Substitutions in a nanobody directed against a bacterial ferritin

This site on ferritin from a Tissierellia bacterium poses a mixed chemical problem. Its helices expose aliphatic and aromatic side chains among charged ones, and the adjoining loop carries both acids and a lysine. A binder has to cover the nonpolar surface while accommodating the charges around it.

Target sequence: MNKELLKGLVEQINLELQSAYIYFGMASYLEESGFAGFSHWMKVQVKEEVSHAMRIYDFLQERGEHIEMLPFEKVDVDYDSVLDVWEKSLVHEKFITASIDKLANLAFDLKDFSAMGMLQWFVDEQVEEEDHFGGAVAQLQMAEGKGSTMLMLDREFGRREG

Starting nanobody: QVQLQESGGGLVQAGGSLRLSCTTSGLTLSLYYLSWFRQAPGEEREFVGAISRSGGSTDYADSVKGRFTISRDNAKNTFYLQMNSLKTEDTAVYYCAASPFRSATLLAGYAYWGQGTQVTVSS

Co-folded model of the target and the binder:
């Protein structure tokens, strides 16, 4: 495998696990704020991000590559509101989309088609991720922090399955 | 379109001070962690310091701790690096960077980078 692409894929494993950790910090804030449903939604996302990291990891192992493990950064556990959590989450997901697109473009330019095939799954997945997070932002904006509406959304978000 | 642009670099004598500015456009600055990096010729880009989204928390590389201060003005879409007690070892190209999450030394965690500004510290 090209060394730049390998480095980028190893860094992407770390970014996916960092995303899991970020969402876990958000779940902590949501639980402490009294919103078990919103917290559950984020804990489901934590598990999904771990599975995303494992997908890249498994691909690199199948390619016979050496995988270096990178450190994690400390995450936030304090936010201004439930809406603030999802707004920041959407910004983060857009960053991950850009990171995936950069790697997919590199794999394509290198004609590494098995890497491009693996990355295509992530390209498609990020379309759904941005849609889910964007939809959540829109609902929370419409709620305007109103207590009965927030409790209704909390229960609805708590129905999320993995 | 997101843009970050550094300014305020130049030549300064050792022991002197300089203030770098990073002007941003196309992003809601309050949603980002902001960092400064530097790169001397032939070296890898190294972390200088970071400031939280709220400005309530800062982190600095040991080599600059106590001499450099990061601040942000979200209303002006700008953040700053105040460099005091400059040493010849501080000579580098300085870059500003923004990340949607807390990212200190992980370069891949930064969504946006400036073009860099040269700082030269003479003896």
């Amino acid at each position: 495998m090209n060394k730049e692409l390998l480095k980028g894929l190893v860094e992407q494993i770390n970014l996916e696990l960092q995303s899991a950790y970020i969402y876990f910090g958000m779940a902590s804030y949501l639980e402490e704020s009294g919103f078990a449903g919103f917290s559950h939604w984020m804990k489901v996302q934590v598990k999904e991000e771990v599975s995303h990291a494992m997908r890249i990891y498994d691909f690199l192992q199948e390619r016979g590559e050496h995988i270096e493990m990178l450190p994690f950064e400390k995450v936030d556990v304090d936010y201004d509101s439930v809406l603030d959590v999802w707004e920041k989450s959407l910004v983060h997901e857009k960053f991950i989309t850009a990171s995936i697109d950069k790697l997919a473009n590199l794999a394509f330019d290198l004609k590494d088609f098995s890497a491009m095939g693996m990355l295509q799954w992530f390209v498609d997945e990020q379309v759904e991720e941005e849609d889910h997070f964007g939809g959540a932002v829109a609902q929370l904006q419409m709620a305007e922090g109103k207590g009965s509406t927030m409790l209704m959304l909390d229960r609805e978000f708590g129905r999320r399955e993995g | 379109q997101v843009q970050l642009q550094e300014s305020g670099g130049g030549l300064v004598q050792a022991g002197g001070s300089l203030r770098l500015s990073c002007t941003t456009s196309g992003l809601t600055l309050s949603l980002y962690y902001l960092s400064w990096f530097r790169q001397a010729p032939g070296e890898e880009r190294e972390f200088v310091g970071a400031i939280s989204r709220s400005g309530g928390s800062t982190d600095y590389a040991d080599s600059v701790k106590g001499r450099f201060t990061i601040s942000r003005d979200n209303a002006k879409n700008t953040f700053y690096l105040q460099m005091n007690s400059l040493k010849t070892e501080d000579t580098a190209v300085y870059y500003c960077a923004a990340s949607p999450f807390r990212s200190a030394t992980l370069l891949a965690g930064y969504a946006y980078w400036g073009q860099g500004t040269q700082v030269t510290v003479s003896s």

All structures and effects on binding described here are estimates from structure prediction, not measurements. Numbering is sequential along each chain and follows no antibody scheme.

At the start, the binder's CDR3 lays P100 and F101 on a helical patch formed by target L15, Q18, I22, V91, H92 and F95. Binder L31 and Y32 in CDR1 rest on target V91, while Y33 and the CDR2 residue R53 engage target D76 in the loop. Each trial is compared with the current lead, initially this design.

Trial 1, Y32I in CDR1, is predicted to destabilize the complex greatly. The tyrosine lies against target V91, and with isoleucine the model finds no reliable binding arrangement. Both are hydrophobic, so the ring's reach or flat shape probably matters.

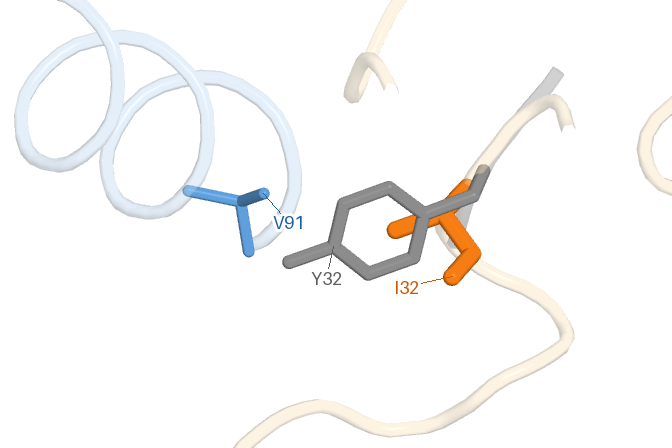
Y32I is shown beside target V91, with the old side chain gray, the new one orange and target residues blue. Throughout, dashed lines are the polar contacts of just the one model drawn; some don't hold up in repeat predictions, and the text doesn't count them.

In trial 2, the CDR3 substitution A108K is also predicted to be strongly destabilizing. The alanine sits against target E11. Lysine could in principle pair with that acid, but the variant cannot be placed with confidence, perhaps because a long side chain lacks room.

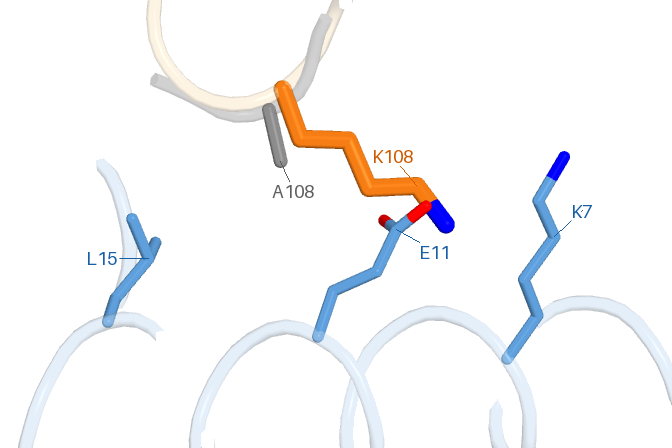
A108K is overlaid on the earlier design's pose, near target K7, E11 and L15.

Trial 3 introduces S103A in CDR3, which is predicted to stabilize the complex and enters the current lead. Serine and alanine both only graze target E73. The neighboring binder residue A104 trades a backbone hydrogen bond to E73 for close contact with it. The loop may settle differently without the hydroxyl, but the contacts do not clearly explain the gain.

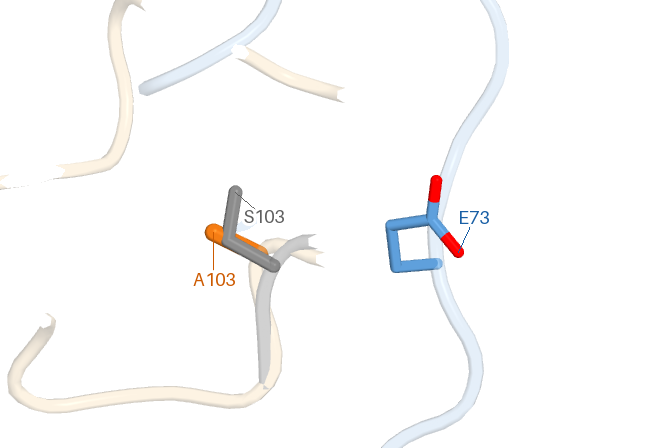
S103A is shown next to target E73.

Trial 4 pairs R53I with L106N, and the predicted result is a large destabilization. Binder R53 forms a salt bridge with target D76 and lies against the like-charged K88, whereas L106 in CDR3 brushes target N14, L15 and E73. Isoleucine cannot keep the salt bridge, but no dependable pose emerges, and the two effects cannot be separated.

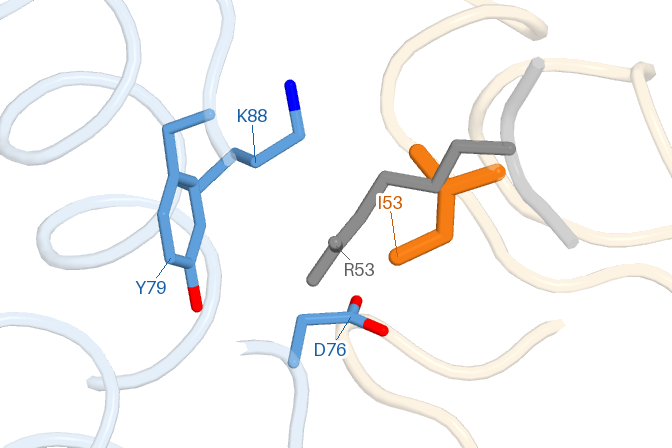
R53I is shown with target D76, Y79 and K88.

Y33N and L106D, combined in trial 5, are predicted to destabilize the complex severely. Binder Y33 rests on target D76 and hydrogen-bonds to it, a reach that asparagine probably lacks. Aspartate at 106 would also bring negative charge near target E73. Either could be responsible, and the variant's position is too uncertain to say.

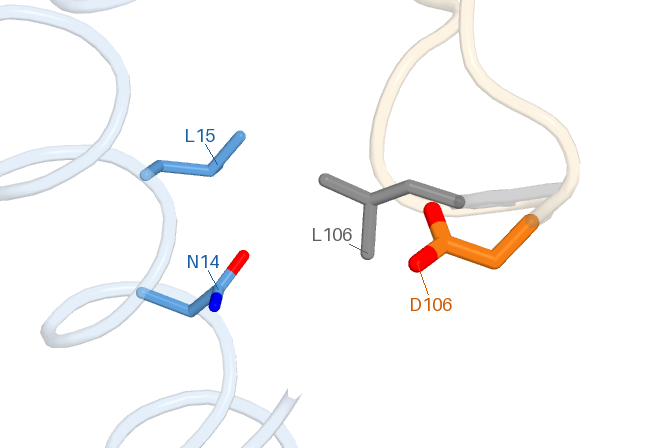
L106D is superimposed on the earlier design's pose, beside target N14 and L15.

For L31W with R53E in trial 6, the prediction is again a far less stable complex. Binder residue 31 shifts its contact from target K88 to V91. Glutamate at 53 replaces the salt bridge to target D76 with a like-charge encounter, and binder Y33 loses its hydrogen bond to the same aspartate. Repulsion is a plausible cause, although the tryptophan may contribute.

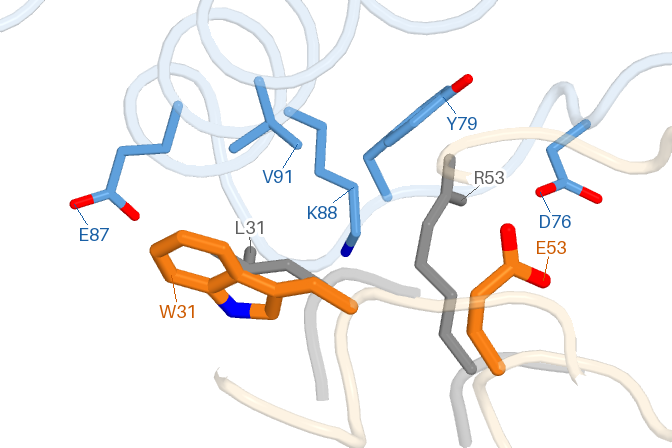
R53E and L31W are shown among target D76, Y79, E87, K88 and V91.

Trial 7 tests Y32R with Y110N, a pair predicted to be heavily destabilizing. Arginine puts a charge where the binder's ring covered target V91, and asparagine removes a CDR3 ring that skims target F95. The model gives no trustworthy placement. The result agrees with a need for a ring at 32, without isolating it.

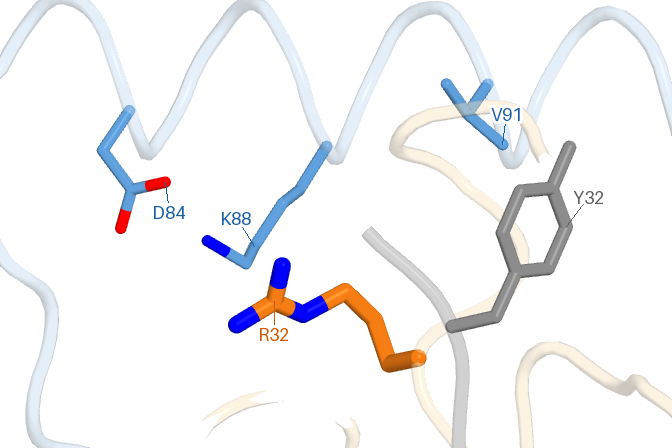
Y32R is laid onto the earlier design's pose, with target D84, K88 and V91.

In trial 8, R53W and F101I together are predicted to destabilize the complex sharply. The tryptophan gives up the salt bridge but spreads over target D76, Y79 and K88. Isoleucine at 101 keeps target I22 and H92 while losing L15, Q18 and F95. Binder R102 gains a salt bridge to target D76 and a hydrogen bond to the K74 backbone, which apparently do not compensate. Reduced coverage of the helical patch may explain the loss.

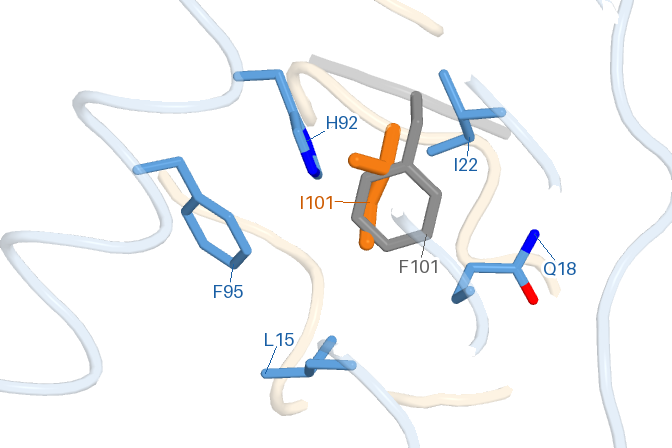
F101I is shown against target L15, Q18, I22, H92 and F95.

Trial 9 combines L31D with T105G and is predicted to stabilize the complex, so both join the current lead. Where leucine simply leaned on target K88, aspartate forms a salt bridge with it, despite lying near target D84. In CDR3, threonine 105 had only a marginal contact with target E73, and glycine has no persistent contact at all. The new charge pair may help, but so may added freedom in the loop.

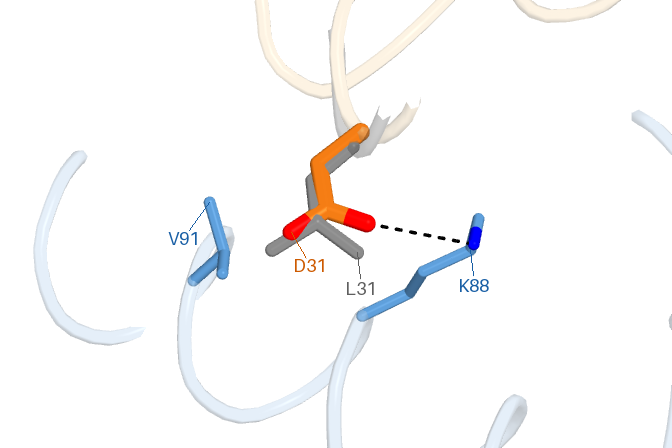
L31D is shown with target K88 and V91.

R53Y with P100F, in trial 10, brings a large predicted destabilization. Tyrosine cannot form the salt bridge to target D76, and phenylalanine replaces a compact proline nestled against target V91, H92 and F95. No convincing pose remains. Extra bulk or lost backbone rigidity at 100 could be the cause, though neither substitution is tested alone.

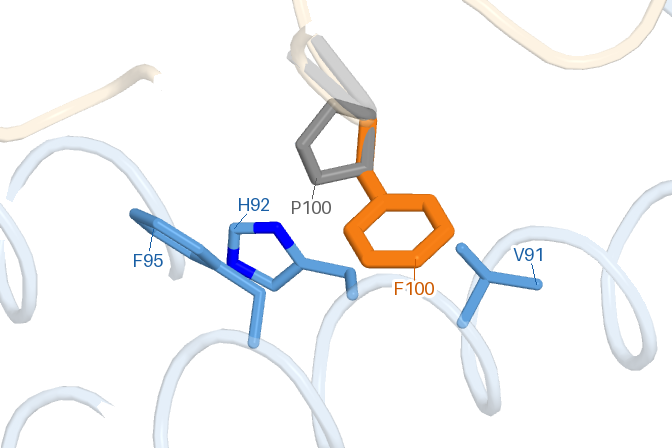
P100F is overlaid on the earlier design's pose, facing target V91, H92 and F95.

Trial 11 makes the single CDR3 substitution A111P, which is predicted to destabilize the complex greatly. The alanine touches target F95, and the proline variant has no well-defined placement. Proline removes a backbone NH and restricts the chain, which may distort the base of the loop.

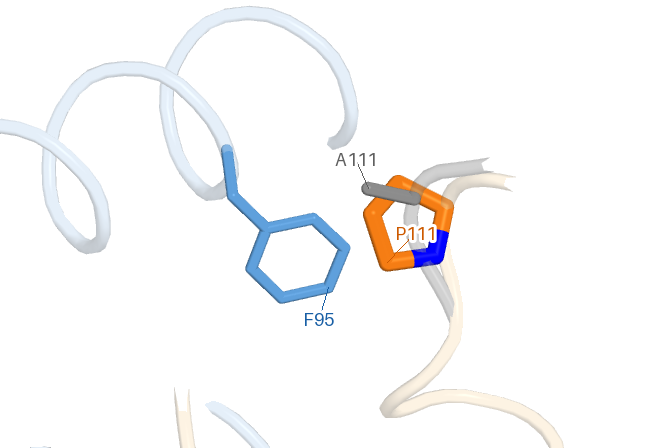
A111P is shown beside target F95.

In trial 12, R53W with A104R is predicted to stabilize the complex, and both are carried forward. Tryptophan again exchanges the salt bridge for broad contact with target D76, Y79 and K88, and it removes a positive charge from beside that lysine. Arginine at 104 lies against target E73 as alanine did, and may suit the acidic surroundings. The gain comes even though binder D31 loses its salt bridge to K88 and binder F101 loses contact with target F95. Neither substitution can claim it alone, but the result points to F101I as the likelier problem in trial 8, albeit in a different background.

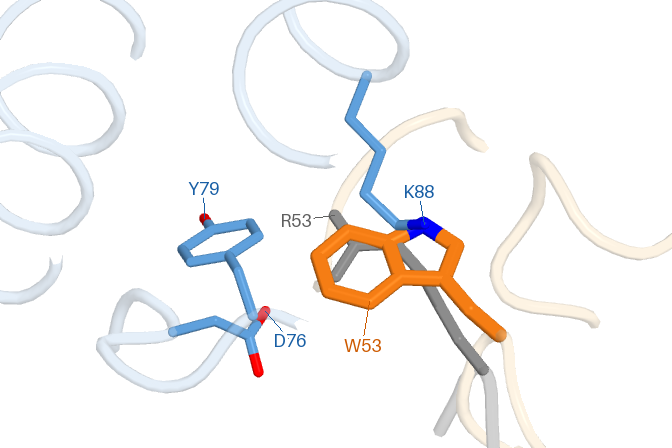
R53W is shown against target D76, Y79 and K88.

Trial 13, F101R with Y110A, is predicted to be deeply destabilizing. The binder's phenylalanine covers target Q18, I22 and H92, and arginine would push a charge into that partly nonpolar patch. Alanine at 110 also removes the ring near target F95. With the binding mode unresolved, either loss may matter.

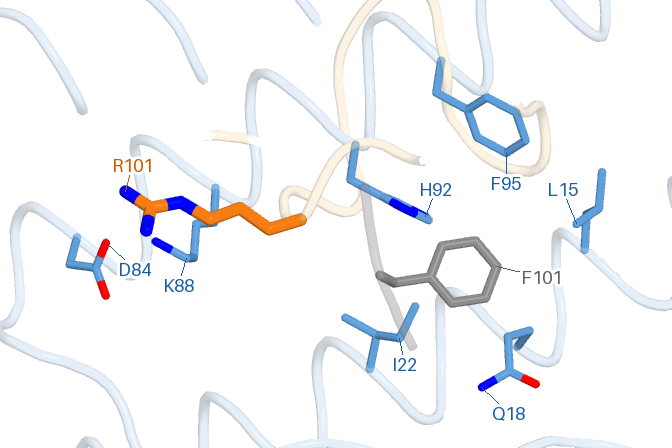
F101R is superimposed on the earlier design's pose, with target residues including L15, Q18, I22, H92 and F95.

Trial 14 couples F101V with L106D, and a major destabilization is predicted. Valine is probably too short to span the surface that phenylalanine covers, while aspartate replaces a leucine now lying directly on target E73. The model cannot settle on an arrangement, so these explanations remain tentative.

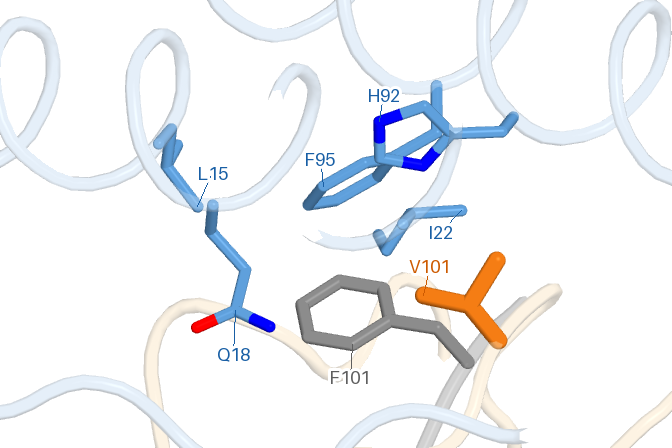
F101V is shown with target L15, Q18, I22, H92 and F95.

In trial 15, D31Q with G109T is predicted to destabilize the complex, and the current lead stands. Glutamine touches target V91 as aspartate did, and threonine in CDR3, like glycine, only skirts target L15 and F95. The contacts change elsewhere: binder R102 moves its salt bridge from target E73 to D76 and meets K74, R104 leaves E73, and F101 regains target F95. This suggests a less favorable CDR3 arrangement, but does not identify its cause.

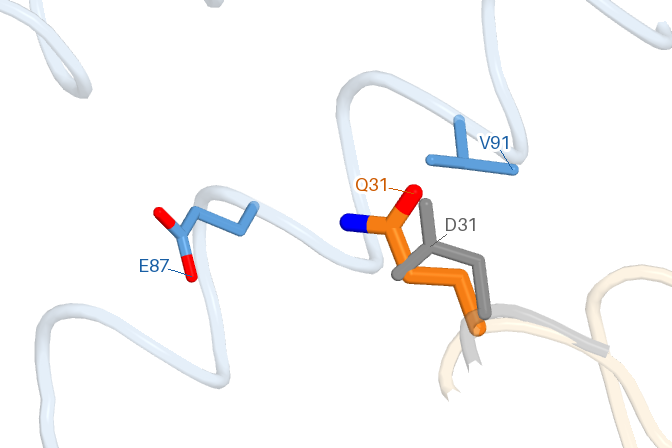
D31Q is shown near target E87 and V91.

The best design overall comes from trial 12 and carries L31D, R53W, S103A, A104R and T105G. It is predicted to form a far more stable complex than the starting nanobody, and its interface is modelled with confidence.

Final nanobody: QVQLQESGGGLVQAGGSLRLSCTTSGLTLSDYYLSWFRQAPGEEREFVGAISWSGGSTDYADSVKGRFTISRDNAKNTFYLQMNSLKTEDTAVYYCAASPFRARGLLAGYAYWGQGTQVTVSS

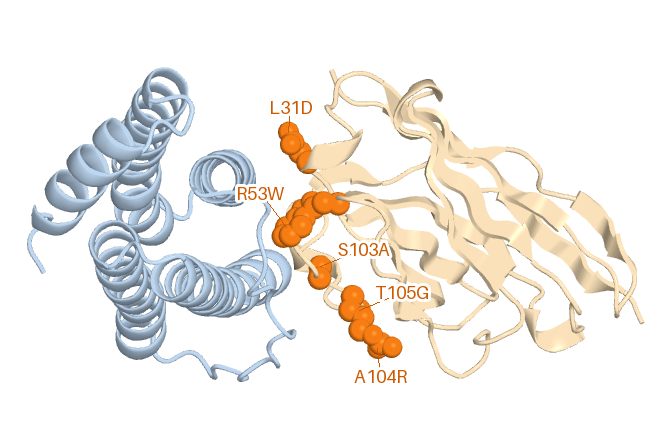
The whole final complex is shown with the target pale blue, the binder pale orange and the side chains that differ from the start as orange spheres.

The predictions favor a binder that covers the target's helices with rings: Y32 on target V91, P100 on V91, H92 and F95, and F101 on Q18, I22 and H92. They favor small alanines at binder 108 and 111, facing target E11 and F95. Around target D76, the preferred combination is a hydrogen-bonding tyrosine at binder 33 and a broad tryptophan at 53, while target E73 is met by binder R102, R104 and L106. Small residues at binder 103 and 105 and aspartate at 31 accompany gains, although only S103A is tested alone. The clearest changes to avoid are isoleucine at 32, lysine at 108 and proline at 111. Evidence from paired substitutions also argues against replacing P100 or F101, and against acids at binder 53 or 106, where they would face the target's own acidic residues.